# Side-chain changes in a minibinder against peptidyl-prolyl cis-trans isomerase C

The target is peptidyl-prolyl cis-trans isomerase C.

Target sequence: MAKTAAALHILVKEEKLALDLLEQIKNGADFGKLAKKHSICPSGKRGGDLGEFRQGQMVPAFDKVVFSCPVLEPTGPLHTQFGYHIIKVLYRN

Starting binder sequence: GLSKRQLKIFLSFREDAVELLEEWAKGEVENPEEAMHGLIAFYALRNYLIVLLEERVMKMVKRYKKKGRKFAKEAIKEVEKITDEVIKELQ

All structures and binding effects described here come from computational prediction, and none has been measured.

Round 1. Phenylalanine in place of Gly38, in the binder's second helix, makes predicted affinity much lower. The glycine lies just within reach of target Ile40, Cys41 and Pro42, and with a ring there the binder has no reliable placement. The backbone probably passes too close to the target to leave room for it. The starting design remains the incumbent.

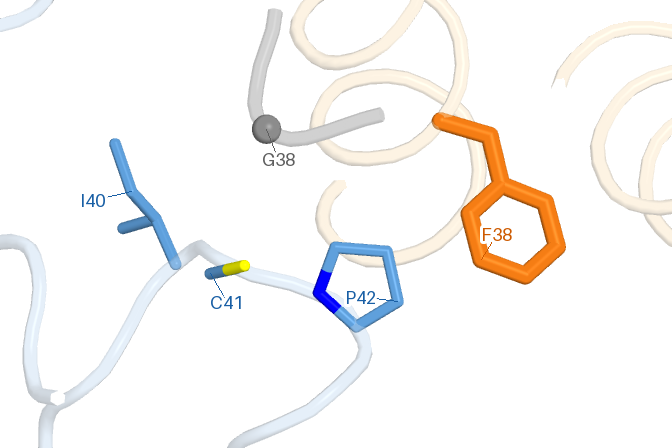
Phenylalanine in place of Gly38, laid onto the earlier pose beside target Ile40, Cys41 and Pro42, with the old residue gray, the new one orange and target residues blue. Here and below, any dashes link polar atoms that lie close in one sampled model; the description keeps to bonds found in a majority of the models.

Round 2. With aspartate in place of Leu45, also in helix 2, the modelled interaction gets far weaker. The leucine rests against target His9 and Phe62, while its backbone hydrogen-bonds to that of target Val59. No dependable complex emerges for the variant, plausibly because a short carboxylate is costly to bury and cannot replace leucine's nonpolar surface. Leucine stays.

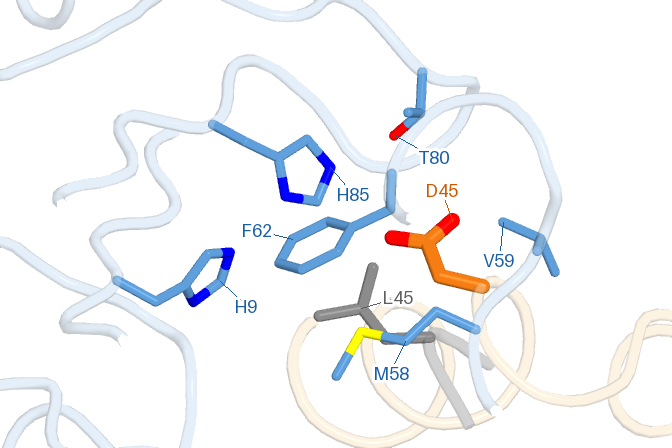
Aspartate in place of Leu45, with target His9, Val59, Phe62 and their neighbours.

Round 3. Leucine in place of Ala41 in helix 2 is predicted to impair binding severely. The alanine's methyl group sits against target Phe82, and the leucine variant cannot be positioned with any certainty. Both residues are nonpolar, so size is the likely problem. The change is dropped.

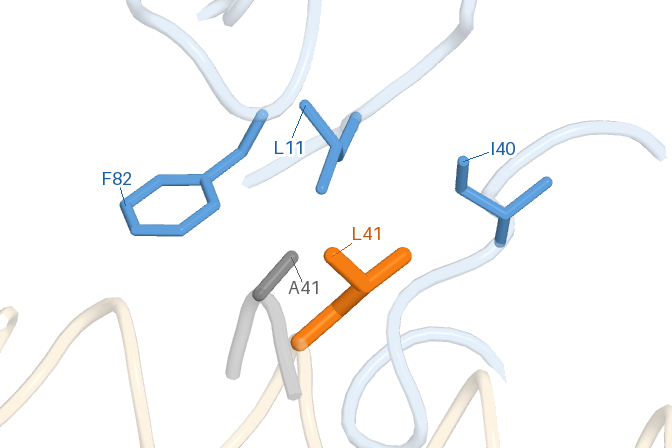
Leucine in place of Ala41, among target Leu11, Ile40 and Phe82.

Round 4. With methionine in place of Gly38, the modelled interface deteriorates sharply. Methionine can bend where an aromatic ring cannot, yet it too leaves the binding mode unresolved. Flexibility apparently does not make up for added volume beside target Ile40, Cys41 and Pro42, and the incumbent stands.

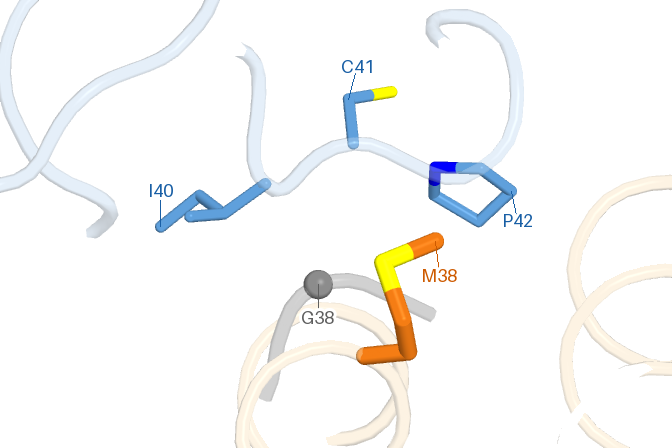
Methionine in place of Gly38, next to target Ile40, Cys41 and Pro42.

Round 5. Two changes come together, tyrosine in place of Arg5 in helix 1 and valine in place of Ala44 in helix 2, and predicted affinity is lower. Tyrosine keeps the arginine's contact with target Gln57 but loses the hydrogen bond to its backbone. Valine meets target Phe82 as the alanine does, but binder Val51 loses its own contact with that ring. Either loss could matter, and the pairing prevents us from separating them. Neither change is kept.

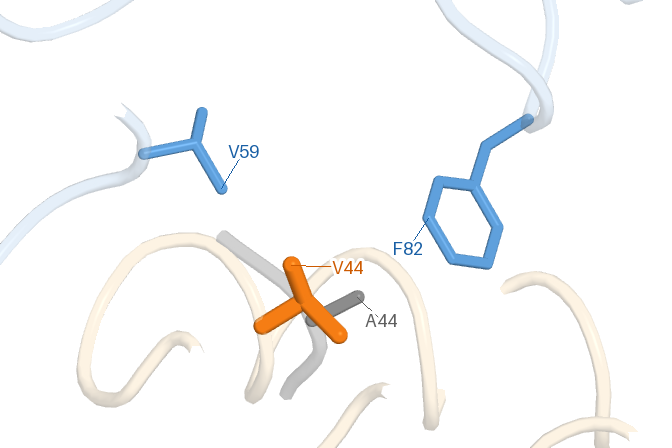
Valine in place of Ala44, with target Val59 and Phe82.

Round 6. Glutamate in place of His37, in helix 2, makes the modelled interaction much weaker. The histidine both leans on target Phe82 and hydrogen-bonds to its backbone, whereas the variant has no trustworthy bound arrangement. A carboxylate has no ring and normally cannot donate a hydrogen bond, so it may fail in both roles. Histidine is retained.

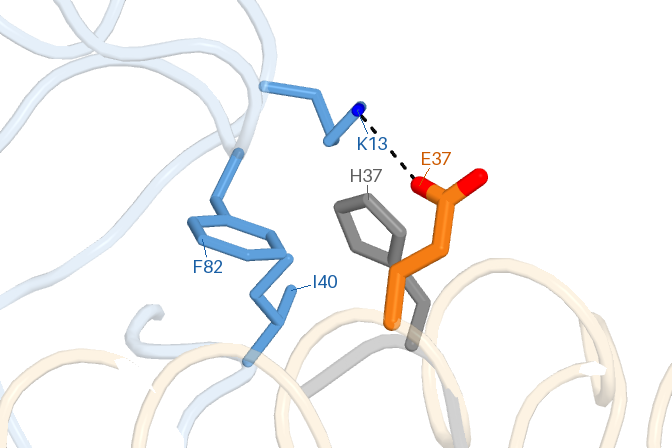
Glutamate in place of His37, near target Lys13, Ile40 and Phe82.

Round 7. Isoleucine in place of Ala44 gives a far lower predicted affinity. The alanine lies directly against target Phe82, and with isoleucine the binder's position becomes uncertain. A bulky, beta-branched residue probably crowds the ring. The incumbent is unchanged.

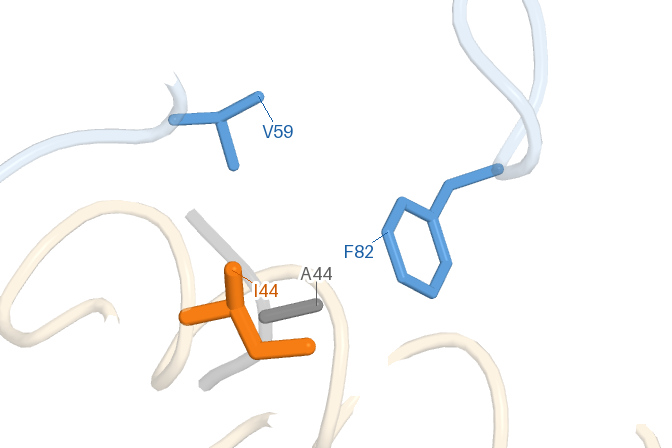
Isoleucine in place of Ala44, with target Val59 and Phe82.

Round 8. Leucine in place of Arg46, in helix 2, is predicted to impair binding greatly. The binder's arginine lies along target Met58 and hydrogen-bonds to the backbone of target Leu50. Leucine might mimic the aliphatic stem, but it lacks the reach and the polar tip. That remains an inference, since the variant yields no credible complex to inspect. Arginine stays.

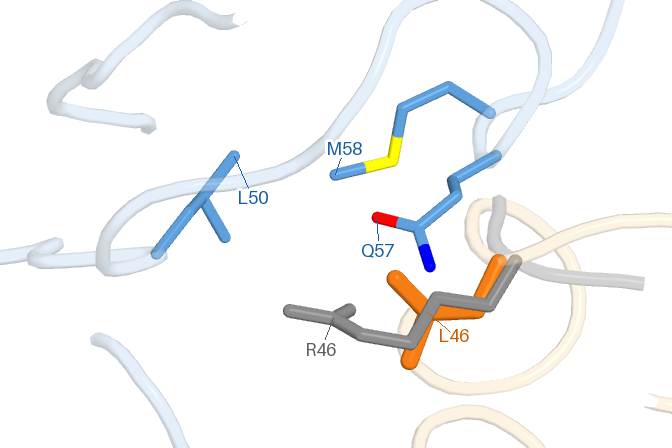
Leucine in place of binder Arg46, beside target Leu50, Gln57 and Met58.

Round 9. With lysine in place of the binder's Ile40 in helix 2 and glycine in place of Glu54 in helix 3, the modelled interface deteriorates badly. Both original residues touch target Phe82, and the glutamate also hydrogen-bonds to target Gln81. The variant has no well-defined placement. A charge beside the ring, a missing hydrogen bond or a helix loosened by glycine could each contribute, so neither change can be singled out. Both are discarded.

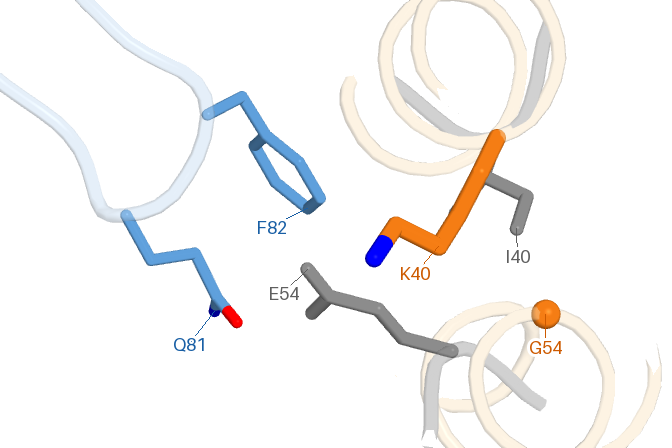
Lysine in place of binder Ile40 and glycine in place of Glu54, with target Gln81 and Phe82.

Round 10. Glutamate in place of Tyr48, in helix 3, makes predicted affinity higher. The tyrosine rests on target Val59, while the glutamate only grazes target Val59 and Pro60. These contacts do not explain the gain, though they suggest that the ring is dispensable. This variant becomes the incumbent.

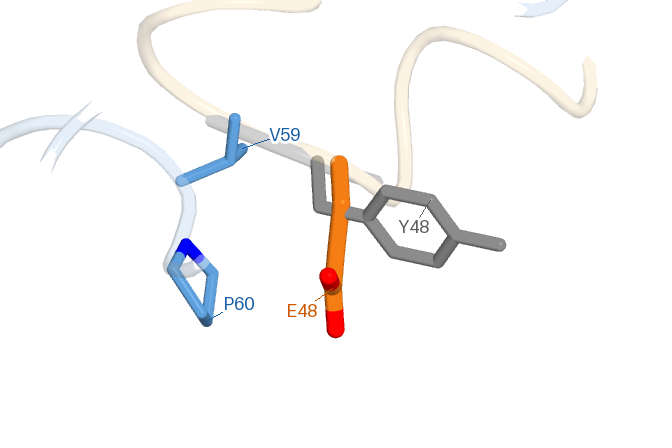
Glutamate in place of Tyr48, by target Val59 and Pro60.

Round 11. Isoleucine in place of Ala44, now alongside Glu48, makes the modelled interaction far weaker. This time the complex can be read: isoleucine touches target Phe82, but binder Val51 no longer does. The same loss accompanies valine in round 5, which supports the idea that bulk at position 44 disturbs the fit of its neighbours around the ring. Alanine is kept.

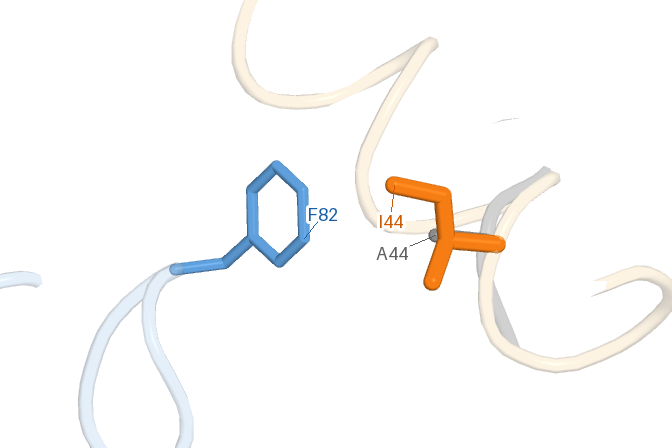
Isoleucine in place of Ala44, with target Phe82.

Round 12. With lysine in place of Glu34 in helix 2, predicted affinity is lower. The glutamate sits against target Ile40, which the lysine scarcely reaches, and binder His37 loses its hydrogen bond to the backbone of target Phe82. Reversing the charge may shift how this part of the helix is seated. The change is not carried forward.

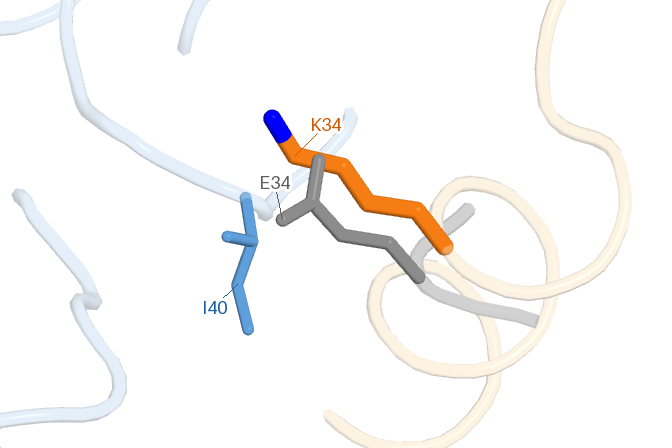
Lysine in place of Glu34, beside target Ile40.

Round 13. Tyrosine in place of Gly38 is predicted to impair binding heavily. The glycine's light contact with target Ile40, Cys41 and Pro42 gives way to an undetermined binding mode. As with phenylalanine, the ring seems too large, and the incumbent holds.

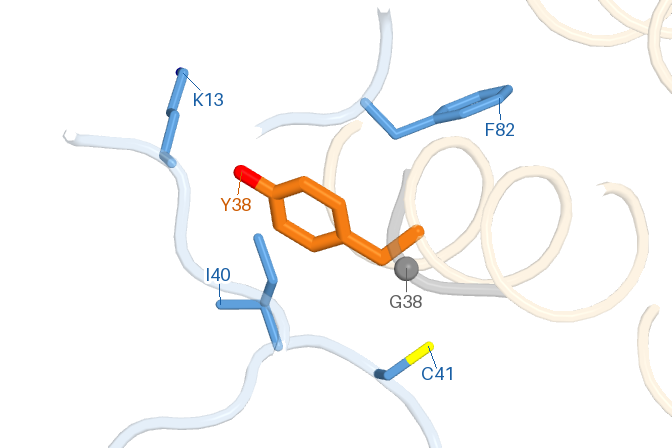
Tyrosine in place of Gly38, among target Lys13, Ile40, Cys41 and Phe82.

Round 14. With isoleucine in place of Gly38, the modelled interaction gets much weaker. A nonpolar side chain might seem a good partner for target Ile40 and Pro42, but no convincing complex results. Space appears to matter more here than matching chemistry, so glycine stays.

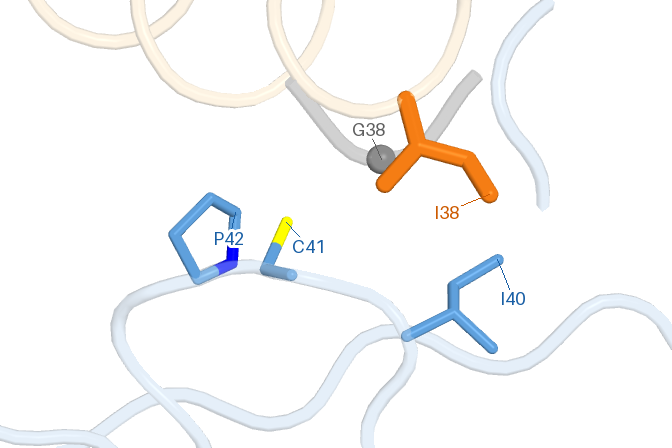
Isoleucine in place of Gly38, with target Ile40, Cys41 and Pro42.

Round 15. Lysine in place of Gly38 leaves predicted affinity far lower. Once again the binder cannot be placed reliably, and the change is rejected. Aromatic, branched, flexible and charged replacements all behave alike, which points to a close approach of helix 2 to the target that any sizeable side chain would obstruct.

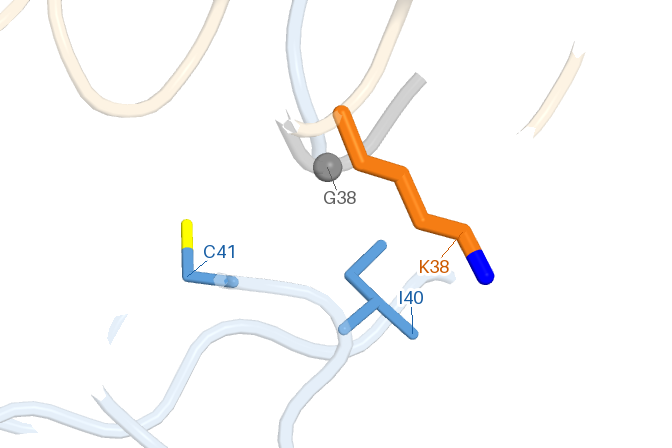
Lysine in place of Gly38, next to target Ile40 and Cys41.

Round 16. With glutamate in place of Phe42 in helix 2, the modelled interface improves. The phenylalanine lies against target Cys41, Pro42 and Ser43. Glutamate preserves those contacts and adds hydrogen bonds to both the backbone and the side chain of target Ser43. A carboxylate is well suited to a backbone amide and a hydroxyl near the start of a helix, which probably accounts for the gain. Elsewhere, binder Leu45 recovers contact with target His9, while binder His37 loses its hydrogen bond to target Phe82. Glu42 joins Glu48 in the incumbent.

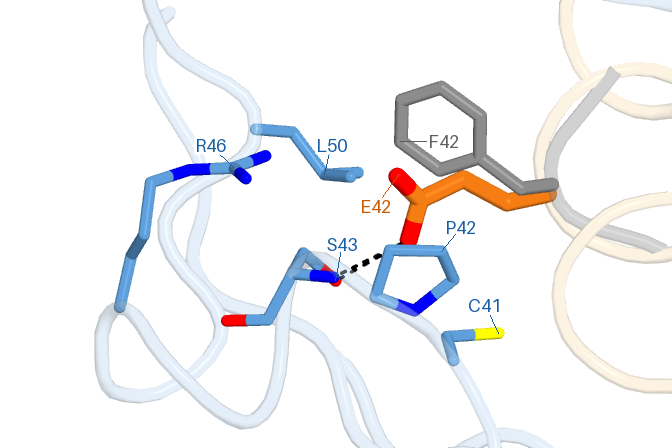
Glutamate in place of Phe42, with target Cys41, Pro42, Ser43, Arg46 and Leu50.

Round 17. Leucine in place of Ile9 in helix 1, together with alanine in place of Val51 in helix 3, is predicted to improve binding. Position 9 makes no consistent target contact with either residue. The valine touches target Gln81 and Phe82, and the alanine keeps only Phe82. Meanwhile binder His37 trades contact with target Lys13 for target Ile40 and regains its hydrogen bond to the Phe82 backbone. The smaller residue may let the helices settle around the ring, or leucine may adjust the binder's internal packing, but neither is tested alone. Both changes are kept.

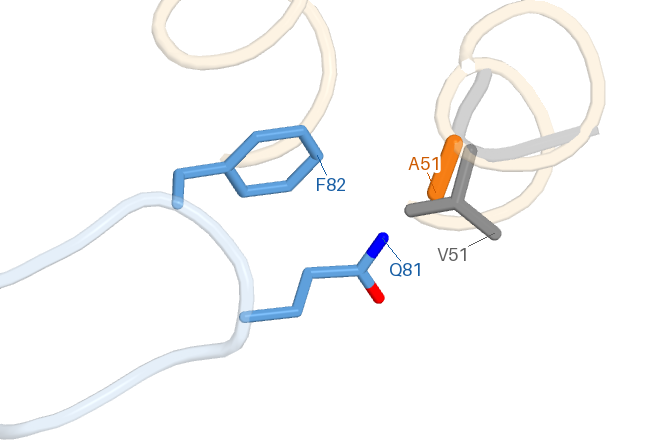
Alanine in place of Val51, by target Gln81 and Phe82.

The best design overall is the round 17 variant, carrying Leu9, Glu42, Glu48 and Ala51. Its predicted affinity is far higher than that of the starting design, and its interface is modelled with confidence.

Final binder sequence: GLSKRQLKLFLSFREDAVELLEEWAKGEVENPEEAMHGLIAEYALRNELIALLEERVMKMVKRYKKKGRKFAKEAIKEVEKITDEVIKELQ

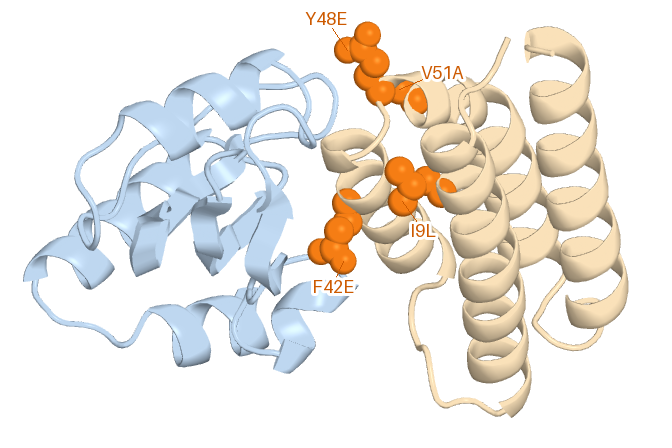
The whole final complex, with the target pale blue, the binder pale orange and the side chains that differ from the start as orange spheres.

Against this target, the predictions favor a binder whose second helix lies close to the surface, with small residues at the tight spots: glycine at 38 and alanine at 41 and 44. Target Phe82 is the hub, surrounded by binder His37, Ile40, Ala41, Ala44, Ala51 and Glu54, although the evidence at 40, 51 and 54 comes only from paired changes. Nonpolar Leu45 provides another anchor, against target His9 and Phe62.

Around this core, the models favor polar side chains that can hydrogen-bond to the target's backbone: binder His37 to target Phe82, binder Glu42 to target Ser43, binder Arg46 to target Leu50 and, less certainly, binder Arg5 to target Gln57. Glutamate is also preferred over lysine at binder position 34 and over tyrosine at 48. The changes to avoid, on these predictions, are added bulk at 38, 41 or 44, a carboxylate at 37 or 45, and loss of the long hydrogen-bond donor at 46.